Side-chain replacements in a minibinder against an FlxA-like protein

The target was an FlxA-like protein from Oxalobacteraceae, possibly a single domain of it.

Target sequence: MVSSVLSGSARRMELSVSAQDQISMILKSIKGLRKKVVLLQKQLMEETDPQARVLLSKQIQDLQNTIALLERQIAQIEEAERRRAQMRQQAQLDMAAEHKRREQ

The site lay on helices, along two stretches: Gln22 to Leu40, and Gln59 to Gln76. The binder, a 73-residue miniprotein, faced it with its third and fourth helices and the loop between them.

Starting binder: SARRIARRLERAARERQGDTPAVRRVRRQLRERLARGRFLQQVLLELLIESNGSDQAIALQLVRGYVAAAAEQ

Modelled complex:
Amino acid sequence: MVSSVLSGSARRMELSVSAQDQISMILKSIKGLRKKVVLLQKQLMEETDPQARVLLSKQIQDLQNTIALLERQIAQIEEAERRRAQMRQQAQLDMAAEHKRREQ
Amino acid sequence: SARRIARRLERAARERQGDTPAVRRVRRQLRERLARGRFLQQVLLELLIESNGSDQAIALQLVRGYVAAAAEQ
Repeated sequence: MVSSVLSGSARRMELSVSAQDQISMILKSIKGLRKKVVLLQKQLMEETDPQARVLLSKQIQDLQNTIALLERQIAQIEEAERRRAQMRQQAQLDMAAEHKRREQ
Repeated sequence: SARRIARRLERAARERQGDTPAVRRVRRQLRERLARGRFLQQVLLELLIESNGSDQAIALQLVRGYVAAAAEQ
């Protein structure tokens, strides 16, 4: 009984509904932030005051850093889900082995 | 909790920027959306995306503080 555990975990675990919802909300936010980056970049192209240009550039960089942090959060959620799936599969294998031992 | 973290972030923004009209507006929006049962991170990101000018600067500071706090071990 190598089982569906090995075949189910061979490549990629399915995400839980809660994790899918979290990732979906983060992706929606990333999309909105990218739109704001584009807007500020257009403003920067038209801005002539040196101090205003520095402030816009800093805000654009801060937004891009925020996007990068959110992308890392998605990766962390996916990794946590893979670990949980592995733990569930191991627990199922342990329970099956114990049941088989008792039947002997 | 979300409320405890939100109060910490609000306090940090006030200490850095002063009790300006922008700080008060962003704090009011944050509190109103949280009272409606919204997730803190999502509210902060919504405020950042929707805000402009001084309000955007405050919202960005809050988001950076939230993400940094969440990343600490």

All structures and binding outcomes here were computed, and none was measured. Each variant was made from the baseline, the best design up to that point, and compared with it.

Q41T/Q42V/V67F was predicted to weaken binding greatly. Binder Gln41, in helix 3, had hydrogen-bonded to target Gln73, whereas threonine held no steady contact. Val42 settled against target Met25, and Phe67, in helix 4, traded target Leu69 for Leu70 and Gln73. The lost hydrogen bond may have mattered, but three simultaneous replacements left the cause open.

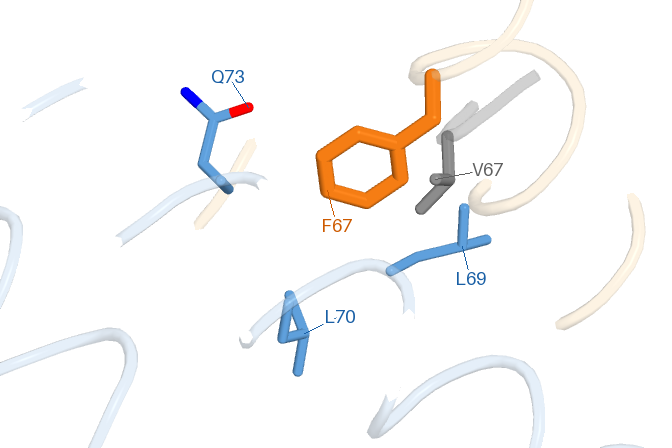
V67F with target Leu69, Leu70 and Gln73; in the close-ups, old side chains are gray, new ones orange and target residues blue. The close-ups each come from a single predicted structure, whose polar contacts are dashed; only those that persist from model to model count as bonds in the text.

The prediction placed L48F far below the baseline. Binder Leu48, in helix 3, had rested against target Leu33 and Leu63; with phenylalanine, no reliable binding pose emerged. Both side chains are hydrophobic, so the larger, rigid ring probably fitted this spot poorly.

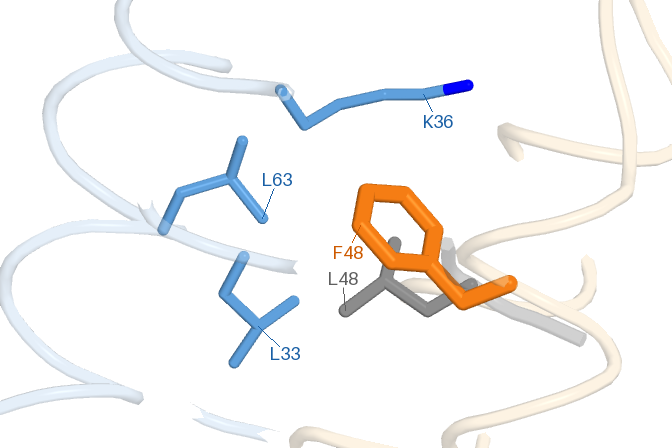
L48F with target Leu33, Lys36 and Leu63.

Against the baseline, Q41I was predicted to give a much poorer binder. Isoleucine only grazed target Met25 and could not replace the hydrogen bond to Gln73. This suggested that position 41 benefited from glutamine's reach and polar amide.

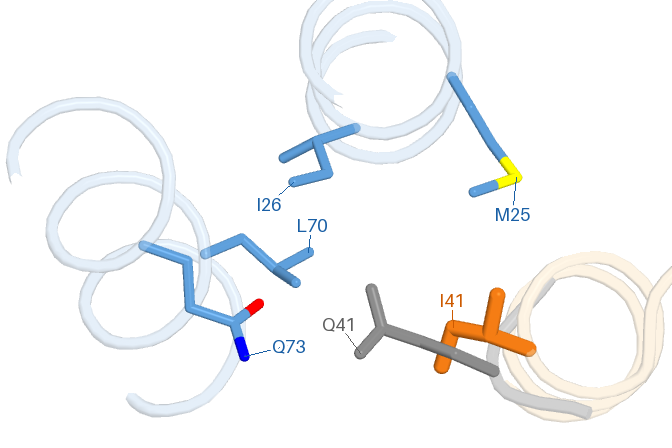
Q41I with target Met25, Ile26, Leu70 and Gln73.

L45I/L48N/L60R was computed to reduce affinity sharply, and its pose was uncertain. The three binder leucines had covered target Ser29 and Leu70 (Leu45), Leu33 and Leu63 (Leu48), and Asp62 and Leu63 (Leu60). Putting polar groups beside the target's leucines plausibly hurt, though no replacement could be singled out.

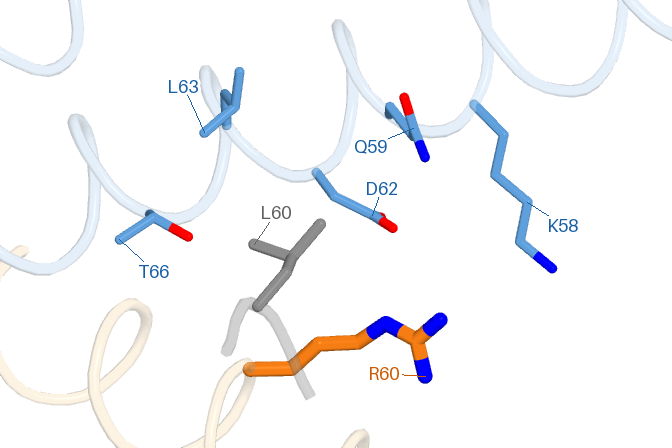
L60R, laid onto the earlier design's pose, with target Gln59, Asp62, Leu63 and Thr66.

For S51A/Q56D/V67I, modelled binding was much weaker, again without a dependable pose. Binder Ser51, in the loop, had formed a backbone hydrogen bond to target Lys36, Gln56 had both hydrogen-bonded to and leaned on that lysine, and Val67 had touched target Leu69. Aspartate might seem a natural partner for lysine, but this combination offered no sign of a benefit.

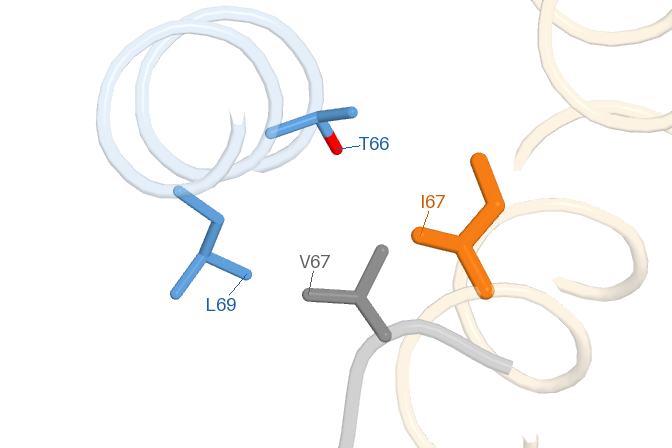
V67I, laid onto the earlier design's pose, with target Thr66 and Leu69.

I49A fell far below the baseline in the prediction. Binder Ile49, in helix 3, had lain across target Ser29, Gly32 and Leu33, while alanine merely brushed Gly32, Leu33 and Lys36. Glycine leaves a hollow on a helix surface, which a methyl group was probably too small to fill. A new hydrogen bond from binder Asn52 to Lys36 did not compensate.

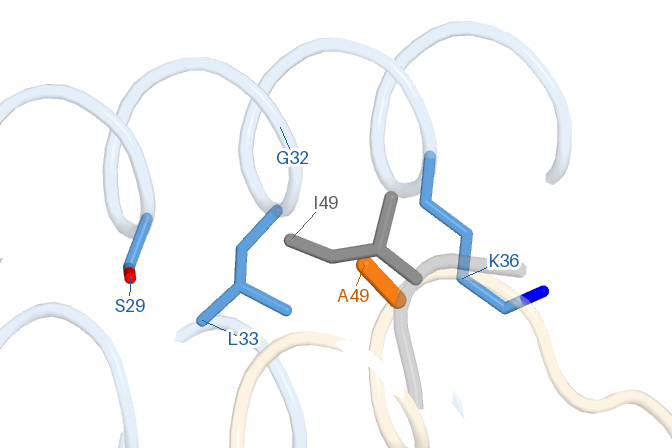
I49A with target Ser29, Gly32, Leu33 and Lys36.

L45K/L48Q/A57G was expected to leave a poorer binder. The two leucines had packed into the site, and Ala57 had lightly touched target Gln59. None of the new residues kept a steady contact, and the binder took a different pose, consistent with the loss of a hydrophobic anchor.

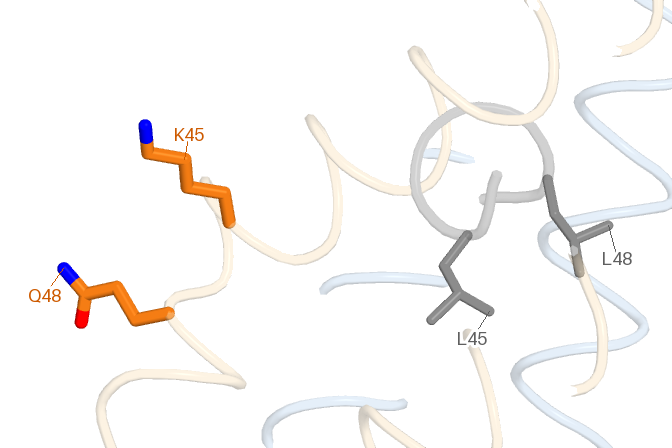
L45K/L48Q, with the old binder laid onto the new pose and no target residue close enough to draw.

L48Q alone strongly reduced predicted affinity. Glutamine still touched target Leu33 and added a hydrogen bond to Ser29, but left Leu63. The pose shifted, and despite some new packing elsewhere, binder Gln41 lost target Gln73, Ile49 lost Leu33, and Gln56 no longer lay against Lys36. Leucine's shape and nonpolar surface apparently held its neighbors in register.

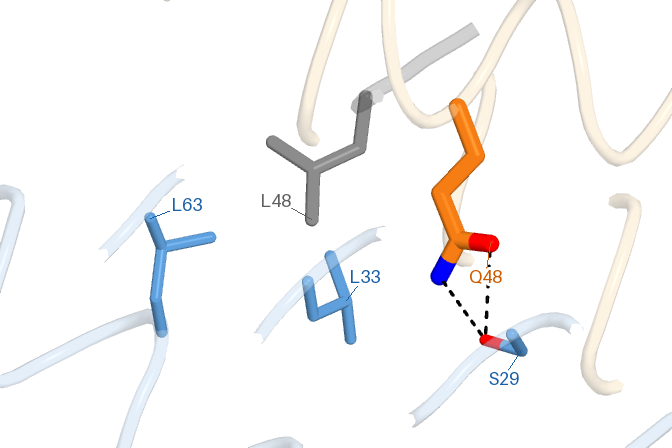
L48Q with target Ser29, Leu33 and Leu63.

With A57G, predicted binding was essentially unchanged. Glycine gave up the faint contact between binder Ala57, in helix 4, and target Gln59, which seemed to contribute little. The starting design remained the baseline.

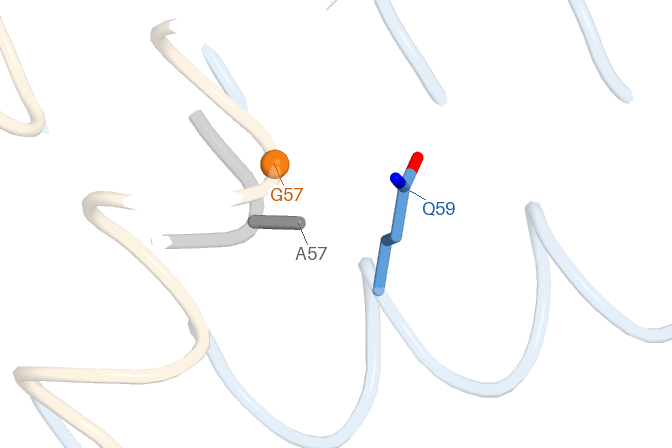
A57G with target Gln59.

The model put L48F/I49A/R64Q far below the baseline and found no convincing pose. The first two replacements disturbed packing around target Leu33, and each had been costly alone. They could therefore have hidden any effect at binder position 64, where arginine had only skimmed target Asp62.

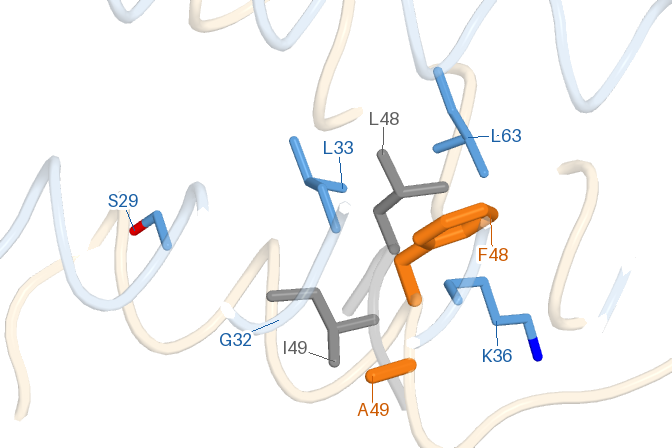
L48F/I49A with target Ser29, Gly32, Leu33, Lys36 and Leu63.

R64Q by itself was predicted to give a better binder. In place of arginine's marginal contact, this helix 4 glutamine packed against target Asp62 and hydrogen-bonded to its backbone and to Thr66, although binder Leu45 lost touch with Ser29. A shorter, neutral amide seemed to suit this spot better than a positive charge, even beside an aspartate. R64Q entered the baseline.

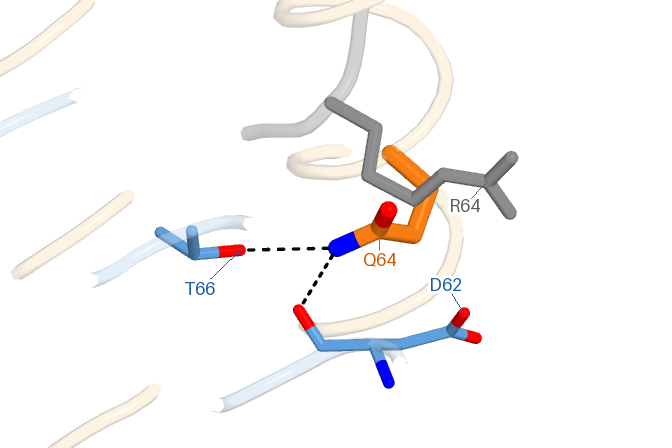
R64Q with target Asp62 and Thr66.

S54P lowered the computed affinity. Neither serine nor proline, near the start of binder helix 4, held a steady target contact. Binder Leu60 lost target Leu63 while Leu45 regained Ser29, so proline's constrained backbone may have acted indirectly.

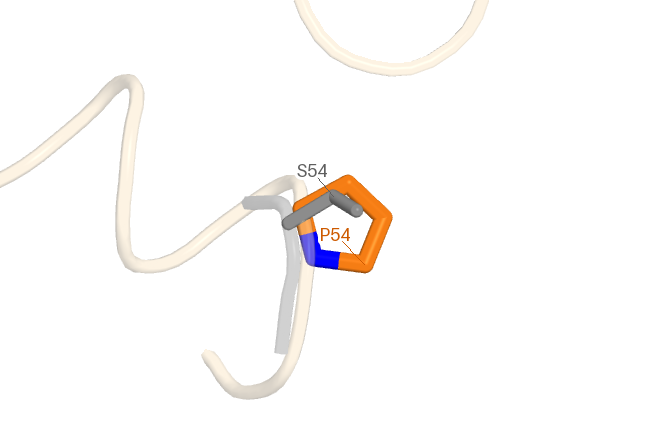
S54P, with no target residue close enough to draw.

A69V left modelled binding about the same. This helix 4 position had no lasting target contact before or after. A backbone hydrogen bond from binder Ile49 to target Lys36 disappeared without evident cost, and the baseline stayed as it was.

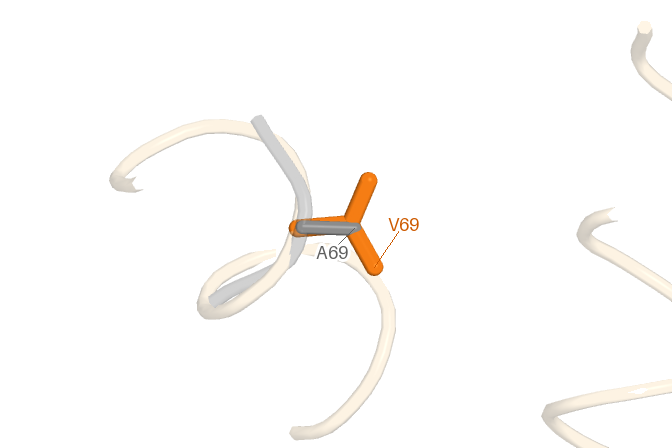
A69V, with no target residue close enough to draw.

The prediction ranked S54P/Q56I/L60I above the baseline. Binder Ile56 gave up glutamine's hydrogen bond to target Lys36 but packed on Lys36 and Gln59, whose side chains have nonpolar stems. Ile60 kept leucine's contacts with target Asp62 and Leu63 but not Gln59, and Pro54 made no steady contact. Elsewhere, binder Gln41 gained a hydrogen bond to target Gln22 and packing on Met25 and Ile26, while Gln64 released Asp62. Since S54P alone had been unfavorable, the gain presumably involved one or both isoleucines, or the combination. All three were carried forward.

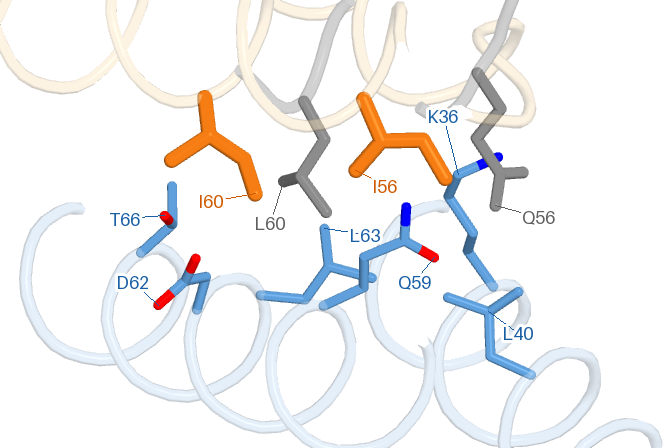
Q56I/L60I with target Lys36, Gln59, Asp62 and Leu63.

Q41M/I49L/I60H was predicted to make a far poorer binder, with no trustworthy pose. Methionine could not reproduce binder Gln41's hydrogen bonds to target Gln22 and Gln73, leucine changed the branching over target Gly32, and histidine replaced an aliphatic contact with target Leu63 by a polar ring. Any of these could have contributed.

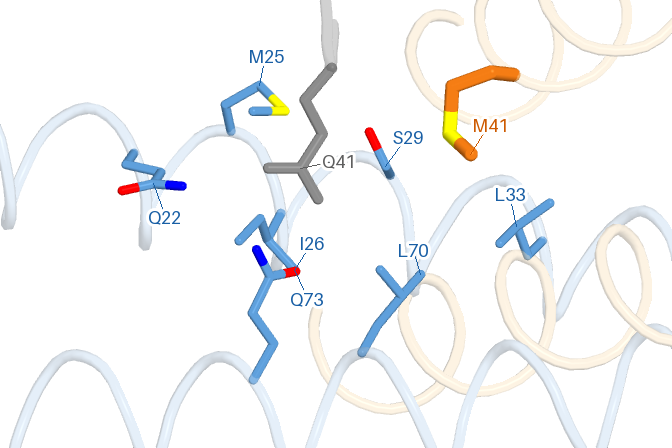
Q41M, laid onto the earlier design's pose, with target Gln22, Met25, Ile26 and Gln73.

Q42R was roughly neutral for predicted affinity and was not kept. Glutamine and arginine at this helix 3 position both lay against target Met25, probably through their similar hydrocarbon stems.

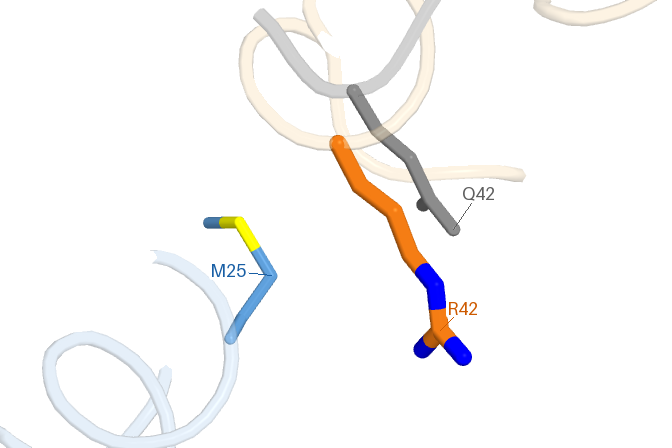
Q42R with target Met25.

The best design overall carried S54P/Q56I/L60I/R64Q. It was predicted to bind far better than the start, with a confidently modelled interface.

Final binder: SARRIARRLERAARERQGDTPAVRRVRRQLRERLARGRFLQQVLLELLIESNGPDIAIAIQLVQGYVAAAAEQ

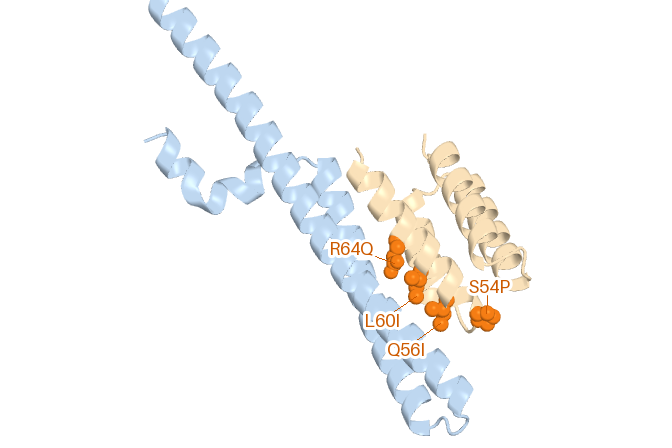
The final complex, with the target pale blue, the binder pale orange and side chains that differ from the start as orange spheres.

The predictions favored an aliphatic center: binder Leu48 against target Leu33 and Leu63, and Ile49 over Ser29, Gly32 and Leu33. Binder Leu45, on target Ser29 and Leu70, and Val67, on Leu69 and Gln73, extended this surface, though neither was tested alone. Isoleucines at 56 and 60, introduced together with Pro54, covered target Lys36, Gln59, Asp62 and Leu63.

Around that center, the predictions favored neutral amides: binder Gln41 reaching target Gln22 and Gln73, and Gln64 reaching Thr66. The binder's loop added backbone hydrogen bonds from Ser51 to target Lys36 and from Gly53 to Gln59. Binder positions 42, 57 and 69 tolerated the single replacements tried. The changes to avoid were an aromatic or polar side chain at 48, a small one at 49, loss of the amide at 41, and proline at 54 on its own.